Reading a minibinder interface on a SocA-like Panacea domain

The target is an antitoxin SocA-like Panacea domain-containing protein from Sphaerotilaceae, and the sequence used may be just one domain of it. The binder is an 88-residue minibinder with four helices. Nothing here comes from a binding measurement: every structure and every effect is predicted.

Target sequence: MSYSPSLVANAFVYRGQQAGRKFVHMEVQKLVFFIHAWTLTLLGQSVVSERPEAWEYGPLFSSLYYRLKEFEAKPVDMLPEFHPETCEFVPLIPSRQDKRFWFYVDQILDRYGKLSRYQLSALAHPPGGPWEETRNAKVVVMRDEVIRRHYAKKVSHAPTG

Starting design: DDDDDDDDDDSEVEVEGLLFRLVISVDENPEEVAELVEKLIEVIRKFSPDEKKRAAKVIRRFMKVADNADNSESMKKVLRELLEEAEK

Backbone model:
């Protein structure tokens, strides 16, 4: 199941609220990017329904950018989304019955959720990575094949005894 | 974990999530990765034969990703150890 960048962002904000952790705009963007890149690579299909773009300060989702920019440097709150049953715009999260999605959110937060903005940015656009390849090709959208290829290479480096 | 969900096999979802966490940890220190591996082995040991069969399926999927990398031997070794446990 894939969700809009805004719904995925809401999932991270929701879990942050439960843990007393607040995220600012660019932290949320990187968390959504990491769950996108890893689920795309490891599962063959991303849980995020849109592709990220290679902007100056790293990968981000443009639709999410325009939703979150009004928070400026303040912590992000959950975004209103259309509720199909009530036909209202209210803060929504992906169904909690989607246990697979929520496990990925929790693992992304366990890995990345305590890192600083600088650390997140550095991991999201390392030298020689998919962001740089996209920028060098003078295109904006980070293609699935580019992300998958680079992230598959990262998998090769697990510690051994 | 917050919800009971009968649409998916809970054991398969748990293994997949832990494998996901293991794989995305490739740049973390070796002790943390070793703890994740031990946790996965313990989880798999408690599975029924049907649950182990499903876990093996998930592990094989992650092995395919490791096979596509240029030098995947260390992660491949870890995944093979987990697969052996699931196939007992």
């Amino acid at each position: 199941m894939s969700y809009s960048p805004s719904l995925v962002a809401n999932a991270f904000v929701y879990r942050g609220q439960q843990a007393g952790r607040k995220f600012v705009h660019m932290e949320v963007q990187k968390l959504v990017f990491f769950i996108h890149a890893w689920t795309l690579t490891l599962l063959g299909q991303s849980v995020v329904s849109e592709r990220p773009e290679a902007w100056e300060y790293g990968p981000l989702f443009s639709s999410l950018y325009y939703r979150l920019k009004e928070f400026e440097a303040k912590p992000v709150d959950m975004l209103p989304e259309f509720h199909p049953e009530t036909c209202e715009f209210v803060p929504l999260i992906p169904s909690r019955q989607d246990k697979r999605f929520w496990f990925y959110v929790d693992q992304i937060l366990d890995r990345y959720g305590k890192l600083s903005r600088y650390q997140l940015s550095a991991l999201a656009h390392p030298p020689g990575g998919p962001w740089e390849e996209t920028r060098n090709a003078k295109v904006v959208v980070m293609r699935d094949e580019v992300i998958r290829r680079h992230y598959a290479k990262k998998v090769s480096h697990a510690p051994t005894g | 974990d917050d919800d009971d969900d009968d649409d998916d096999d809970d054991s398969e979802v748990e293994v997949e999530g832990l494998l996901f966490r293991l794989v995305i940890s490739v740049d973390e220190n070796p002790e943390e990765v070793a703890e994740l591996v031990e946790k996965l082995i313990e989880v798999i040991r408690k599975f029924s034969p049907d649950e182990k069969k499903r876990a093996a399926k998930v592990i094989r999927r992650f092995m395919k990703v490791a096979d596509n990398a240029d030098n995947s031997e260390s992660m491949k070794k870890v995944l093979r150890e987990l697969l052996e446990e699931a196939e007992k």

The starting design lays its first helix across a helical face of the target. Binder Phe20 sits among target Trp38, Thr39, Leu42, Tyr104, Gln107 and Ile108, with binder Val23 and Ile24 alongside. Polar contacts flank this patch: binder Glu16 pairs with target Arg100 and hydrogen-bonds to Tyr104, while binder Asp10, Arg21 and Asp27 form salt bridges with target Lys99, Asp110 and Lys154, respectively. The binder's other helices and loops meet the target's C-terminal tail, from Val155 to Thr160.

Each mutant carries one or two swaps in the binder and is compared with the running best, which at first is the starting design.

Mutant 1. The swaps are V13E and S25Q. Val13, in helix 1, rests against target Lys99, Arg100 and Phe103, and Ser25, in the following loop, grazes target Arg111. Relative to the running best, the pair is predicted to strengthen the association, and both swaps are kept. The binder settles into a different position, where Glu13 has no lasting contact and Gln25 hydrogen-bonds to target Asp110 and lies along Arg111. Binder Arg21 trades its packing against target Asp110 and Arg111 for a hydrogen bond to Gln107. The longer reach of glutamine may help, but the two swaps and the repositioning cannot be separated.

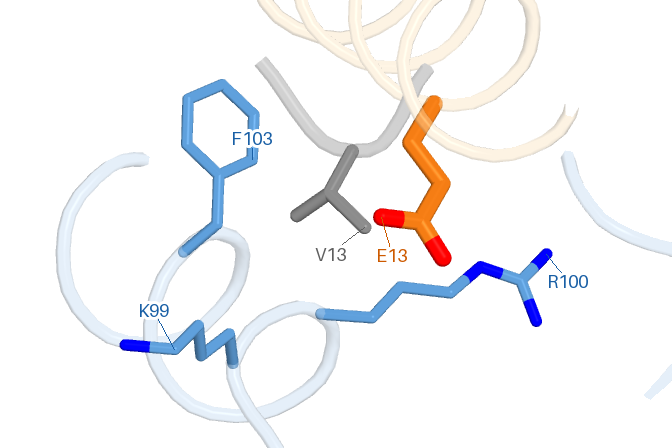
V13E near target Lys99, Arg100 and Phe103, with the old side chain in gray, the new one in orange and target residues in blue. Dashes in these pictures mark polar contacts in a single prediction; the discussion ignores those that don't recur across predictions.

Mutant 2. The swap is P30A, in helix 2, where proline lightly brushes target Pro159. Set against the running best, this variant is a weaker predicted binder and is dropped. Ala30 makes no persistent contact. Losing so light a touch explains little, though proline's rigidity may help position the start of the helix in this version of the binder.

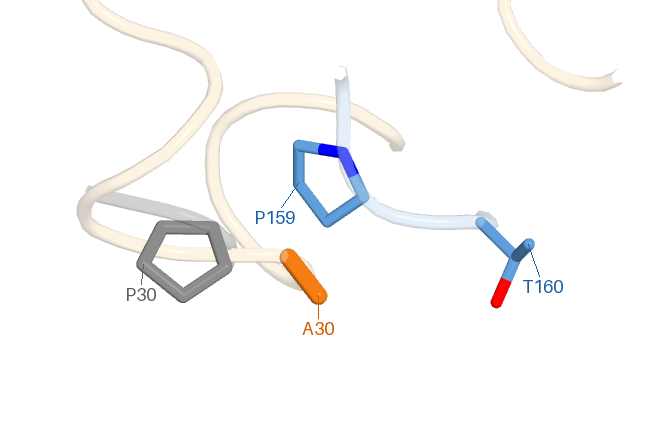
P30A with target Pro159 and Thr160.

Mutant 3. D27N and V65T come together. Loop residue Asp27 now forms a salt bridge with target Arg111, and Val65, in helix 3, sits against target Ala152 and Val155. The computed outcome is strongly negative for binding, so neither is kept. Asn27 lies against target His157, and binder Gln25 loses its packing with Arg111. Thr65 retains the valine's neighbors and adds a hydrogen bond to the backbone of target Thr41. Removing a charge partner and placing a hydroxyl among nonpolar groups are both plausible costs.

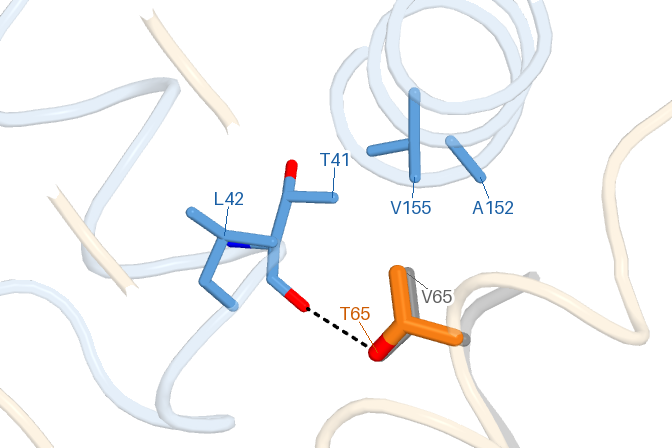
V65T with target Thr41, Leu42, Ala152 and Val155.

Mutant 4. The swap is D70E, at a loop residue that only skims target Lys153 and Ser156. For the binder carrying it, the predicted association is about on par with the running best, which stays in place. Glu70 just reaches Ser156. The charge is the same and the position peripheral, so one extra methylene probably has little to act on.

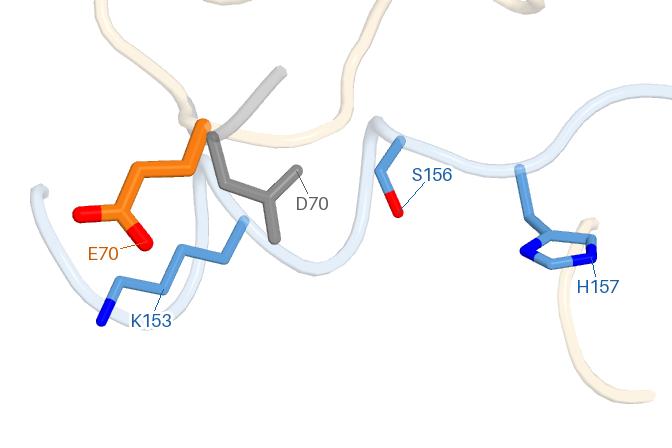
D70E with target Lys153, Ser156 and His157.

Mutant 5. The swap is V23F. Val23, in helix 1, contacts target Trp38, Leu42 and Val155. Relative to the running best, V23F strengthens the modelled association and is carried forward. Phe23 lies against Leu42 and Val155 but no longer meets Trp38. The larger ring likely buries more nonpolar surface between the target's helix and its tail. Notice that a residue can have fewer partners and still serve better.

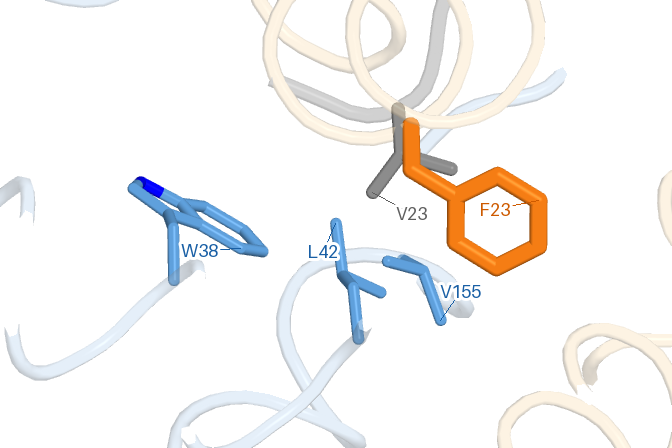
V23F with target Trp38, Leu42 and Val155.

Mutant 6. The swaps are V65A and A69F. Val65 is now nestled against target Thr41, Leu42 and Ala152, while loop residue Ala69 has glancing contact with target Ala152, Lys153, Val155 and Ser156. This variant is predicted to be a much weaker binder and is discarded. Ala65 hardly reaches Thr41 and Leu42, and Phe69 leans on Ala152. The bridge from binder Asp27 to target Arg111 goes, as does the contact of binder Ser72 with target Ser156. Alanine may leave a gap, phenylalanine may crowd the tail, or both.

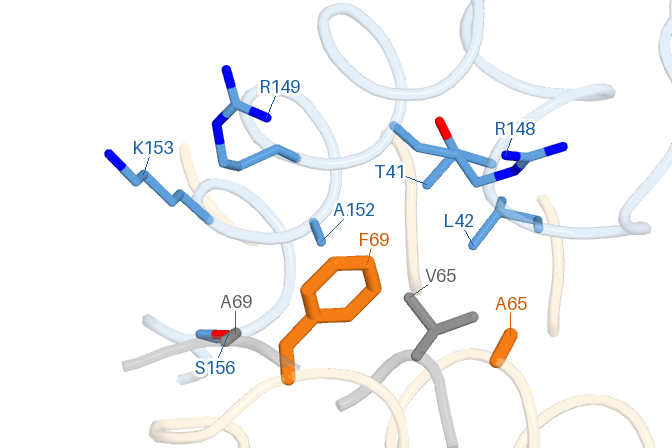
V65A and A69F with target residues including Thr41, Leu42, Ala152 and Lys153.

Mutant 7. Q25S and V26I change adjacent loop residues. Gln25 hydrogen-bonds to target Asp110 and lies along Arg111, and Val26 touches target Ala158. The computed outcome is negative for binding, and the running best stands. Ser25 hydrogen-bonds to Arg111 instead, and Ile26 adds contact with target Val155. However, binder Asp27 loses its salt bridge and binder Val65 parts from target Ala152. The new contacts apparently do not repay these losses, though neither swap is tested alone.

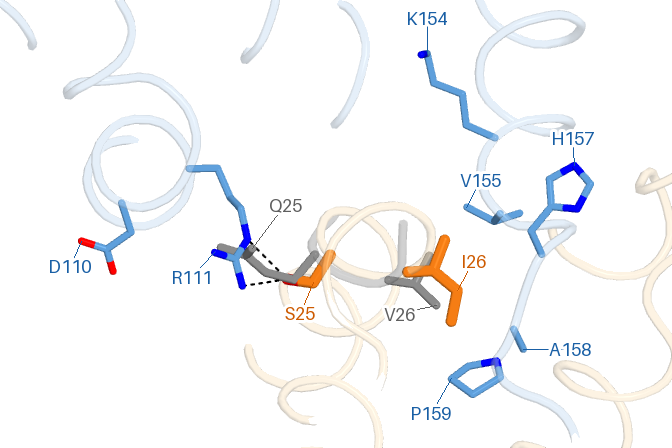
Q25S and V26I with target residues including Asp110, Arg111, Val155 and Ala158.

Mutant 8. The swap is G17P, within helix 1, where glycine sits at the edge of contact with target Phe103. For the binder carrying it, the predicted association is disfavored, so glycine stays. Pro17 does press against Phe103, but the bridge from binder Asp27 to target Arg111 is lost. Proline lacks the amide hydrogen that a helix needs, so it may distort the main binding helix.

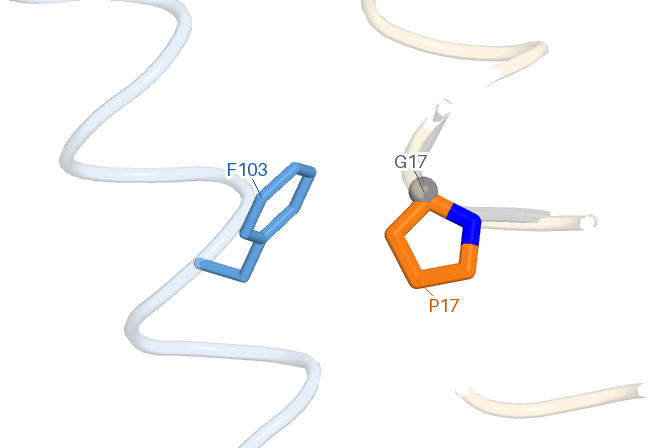
G17P with target Phe103.

Mutant 9. The swaps are F23K and P30A. Phe23 lies against target Leu42 and Val155, and Pro30 has no regular partner. Relative to the running best, the pair greatly weakens the predicted association and is rejected. The binder cannot be placed reliably, so there are no new contacts to read. A charged lysine in a nonpolar site is the natural suspect, but P30A was unfavorable alone and may contribute.

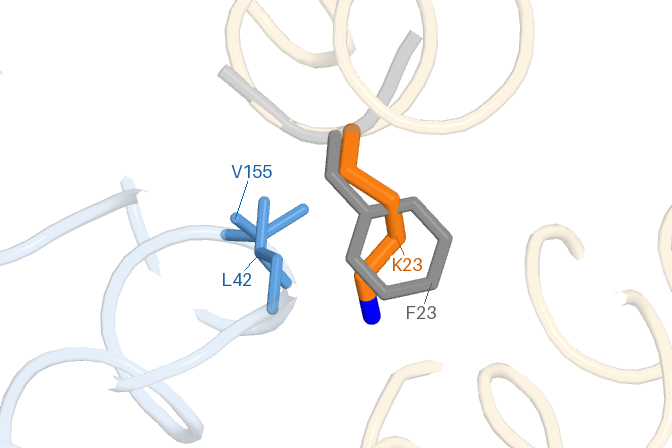
F23K with target Leu42 and Val155.

Mutant 10. Here V26P accompanies P30A. Val26 touches target Ala158, and Pro30 remains without a regular partner. Set against the running best, this variant is a stronger predicted binder and takes its place. The binder moves, bringing Pro26 against target Arg111 and Ala30 against target Pro159. Binder Phe23 and Gln25 now use their backbones to hydrogen-bond with target Ser156, and binder Asp27 bonds to the backbone of target His157. In exchange, binder Arg21, Gln25 and Asp27 give up their polar links to target Gln107, Asp110 and Arg111. Proline may set the loop in a shape that suits the tail. Since P30A was unfavorable alone in an earlier design, the gain likely depends on V26P, by itself or in combination.

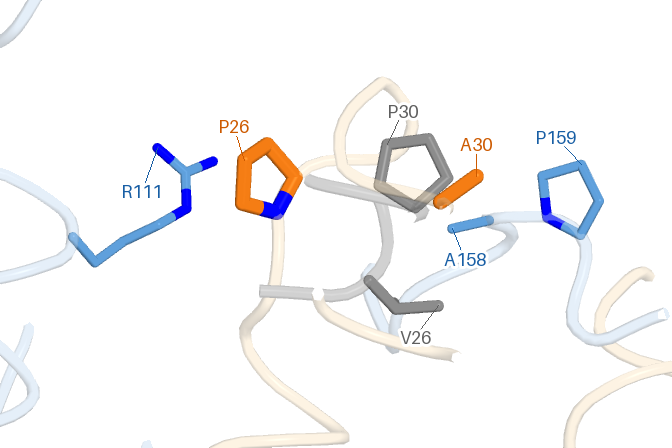
V26P and P30A with target Arg111, Ala158 and Pro159, the old binder laid onto the new pose.

Mutant 11. The swap is R21K, in helix 1, where arginine rests against target Gln107. The computed outcome is essentially flat for binding, and arginine is retained. Lys21 makes the same contact. With no hydrogen bond left here, either long, positive side chain seems to serve.

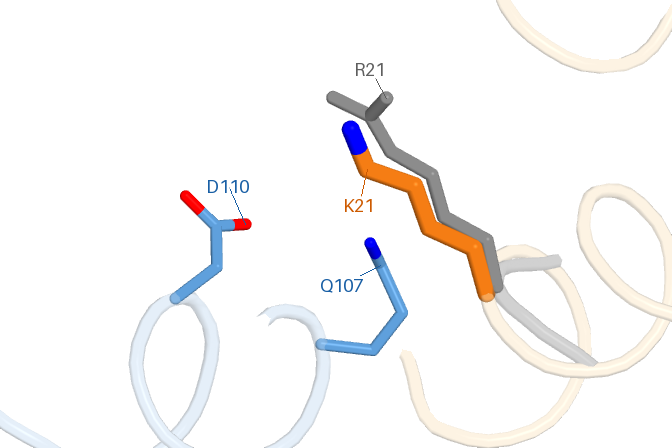
R21K with target Gln107 and Asp110.

Mutant 12. R21K is paired with M75L. Arg21 meets target Gln107, and Met75, in helix 4, meets target Val155. For the binder carrying both, the modelled association is disfavored, and the pair is dropped. Each new residue keeps its partner, and binder Ser74 gains contact with target Pro159, but the hydrogen bonds from binder Phe23, Gln25 and Asp27 to the tail disappear. Because R21K alone is neutral, suspicion falls on M75L. Branched leucine may seat Val155 differently than flexible methionine does.

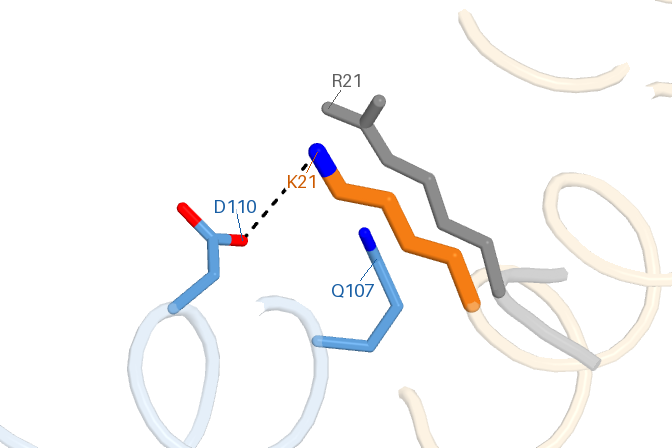
R21K with target Gln107 and Asp110.

Mutant 13. The swap is K77Q, at a helix 4 position with no consistent target contact. Relative to the running best, it leaves the predicted association about the same and is not adopted. Gln77 finds no partner either, which probably explains why losing the charge matters so little.

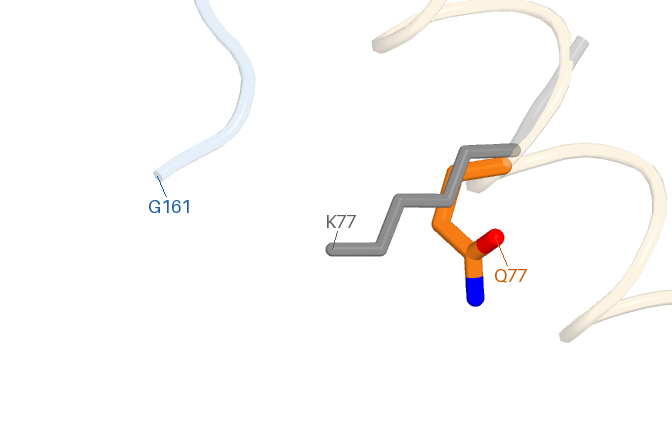
K77Q with target Gly161.

Mutant 14. The swaps are R21K and R45K. Arg21 lies against target Gln107, while Arg45, in helix 2, does not engage the target. This variant is a roughly equivalent binder in the prediction, so the running best is unchanged. Lys21 keeps Gln107, and Lys45 stays unengaged. Both swaps preserve charge and seem to disturb nothing important.

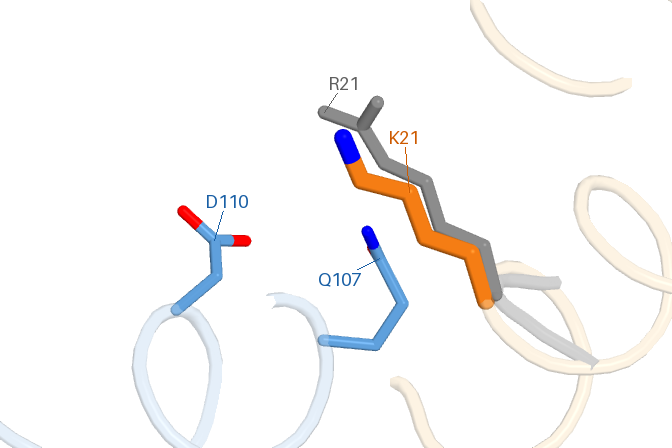
R21K with target Gln107 and Asp110.

Mutant 15. N29S comes with S74G. Loop residue Asn29 grazes target Ala158, and Ser74, in helix 4, brushes target His157, Ala158 and Thr160. The computed outcome is negative for binding, and both are set aside. Ser29 has no lasting contact, and Gly74 only skims the tail. Binder Ala30 loses target Pro159 and binder Val78 loses target Thr160, suggesting a looser hold on the tail's end, though this mutant cannot say which swap matters.

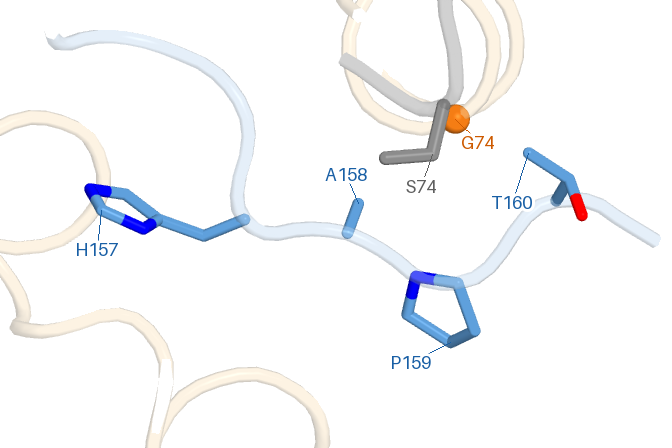
S74G with target His157, Ala158, Pro159 and Thr160.

Mutant 16. The swaps are N68K and S74G. Asn68, in helix 3, has no stable partner, and Ser74 brushes the tail as before. For the binder carrying them, the predicted association is about level with the running best, and neither is kept. Lys68 reaches target Ala152, while Gly74 remains marginal. Binder Arg21 and Asp27 gain hydrogen bonds to target Gln107 and His157, and binder Met75 meets target Ser156, but the Ala30 and Val78 contacts go again. Gains may offset losses, or those two contacts may simply matter little.

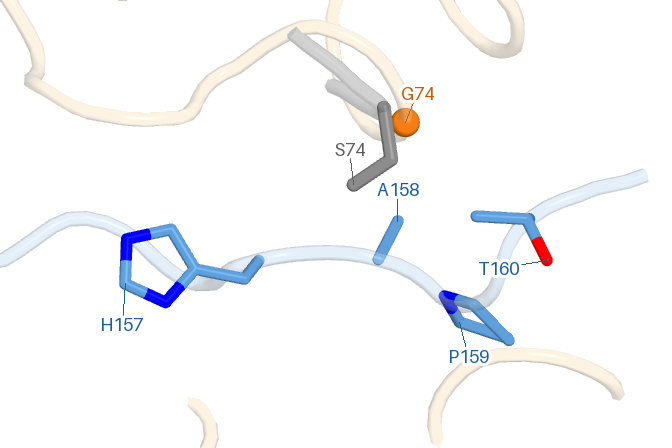
S74G with target His157, Ala158, Pro159 and Thr160.

Mutant 17. The swaps are F23R and D27V. Phe23 lies against target Leu42 and Val155 and shares a backbone hydrogen bond with Ser156. Asp27 rests on target His157 and bonds to its backbone. Relative to the running best, the pair weakens the predicted association and is dropped. Arg23 keeps Leu42 and a backbone bond to Ser156, and adds hydrogen bonds to the backbone of target Ala152 and Lys154, but loses Val155. Val27 touches Val155 and His157 without a hydrogen bond, and binder Ala30 and Val78 lose the tail. The new polar bonds may not make up for the missing ring and carboxylate, though the blame cannot be divided.

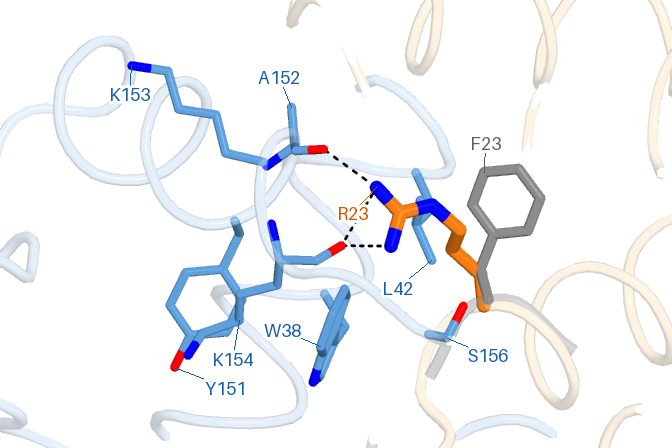
F23R with target residues including Leu42, Ala152, Lys154 and Ser156.

Mutant 18. The swap is N29S alone, at the loop residue that grazes target Ala158. Set against the running best, this variant is a weaker predicted binder and is not kept. Ser29 has no lasting contact, and the hydrogen bonds from binder Phe23, Gln25 and Asp27 to the tail are lost. Asparagine may support the loop's shape, which would also help explain mutant 15, although those bonds survive there.

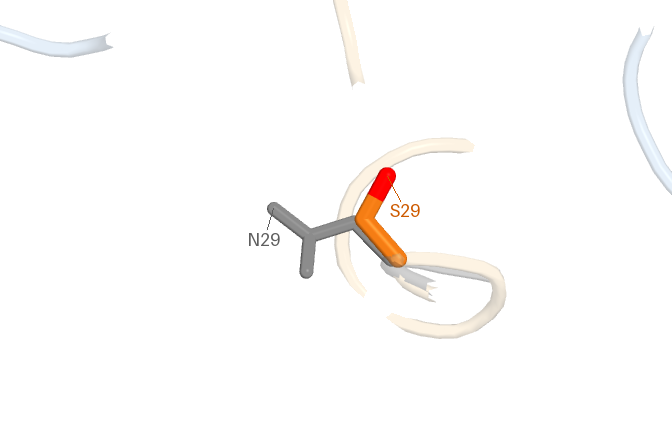
N29S, with no target residue close enough to be drawn.

The overall best is mutant 10, which carries V13E, V23F, S25Q, V26P and P30A. It is predicted to bind far better than the starting design, and its interface is modelled with confidence.

Final design: DDDDDDDDDDSEEEVEGLLFRLFIQPDENAEEVAELVEKLIEVIRKFSPDEKKRAAKVIRRFMKVADNADNSESMKKVLRELLEEAEK

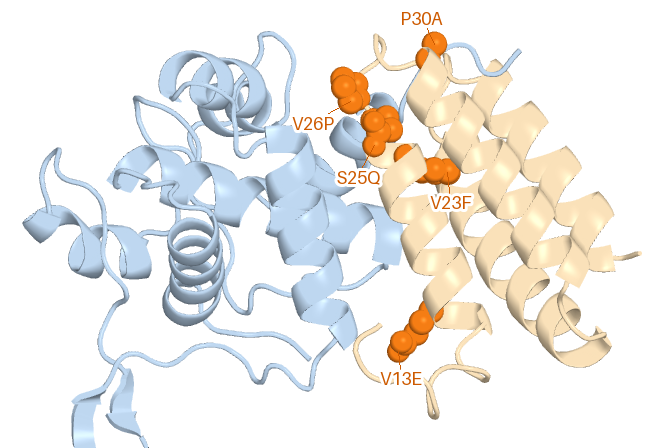
The whole final complex, with the target in pale blue, the binder in pale orange and side chains that differ from the start as orange spheres.

What does this target want from a binder? The predictions favor a nonpolar center on helix 1. Binder Phe20 and Ile24 cover the patch around target Trp38 and Gln107, and binder Glu16 meets target Arg100 and Tyr104; these three were never swapped, so their importance is inferred from contacts. At binder position 23, phenylalanine is favored over valine against target Leu42 and Val155, while position 21 accepts arginine or lysine.

The predictions also favor a loop that hydrogen-bonds to target Ser156 and His157, with binder Gln25, Pro26, Asp27 and Asn29, followed by Ala30 when Pro26 is present. Nonpolar binder Val65 and Met75 meet target Ala152 and Val155, with small Ala69 nearby. Binder positions 45, 70 and 77 tolerate the mild swaps tried.

The predictions argue against proline at binder position 17 and serine at 29. With less certainty, because these swaps came in pairs, they disfavor a positive charge at 23, loss of the carboxylate at 27, a smaller or polar residue at 65, a bulky one at 69 and leucine at 75.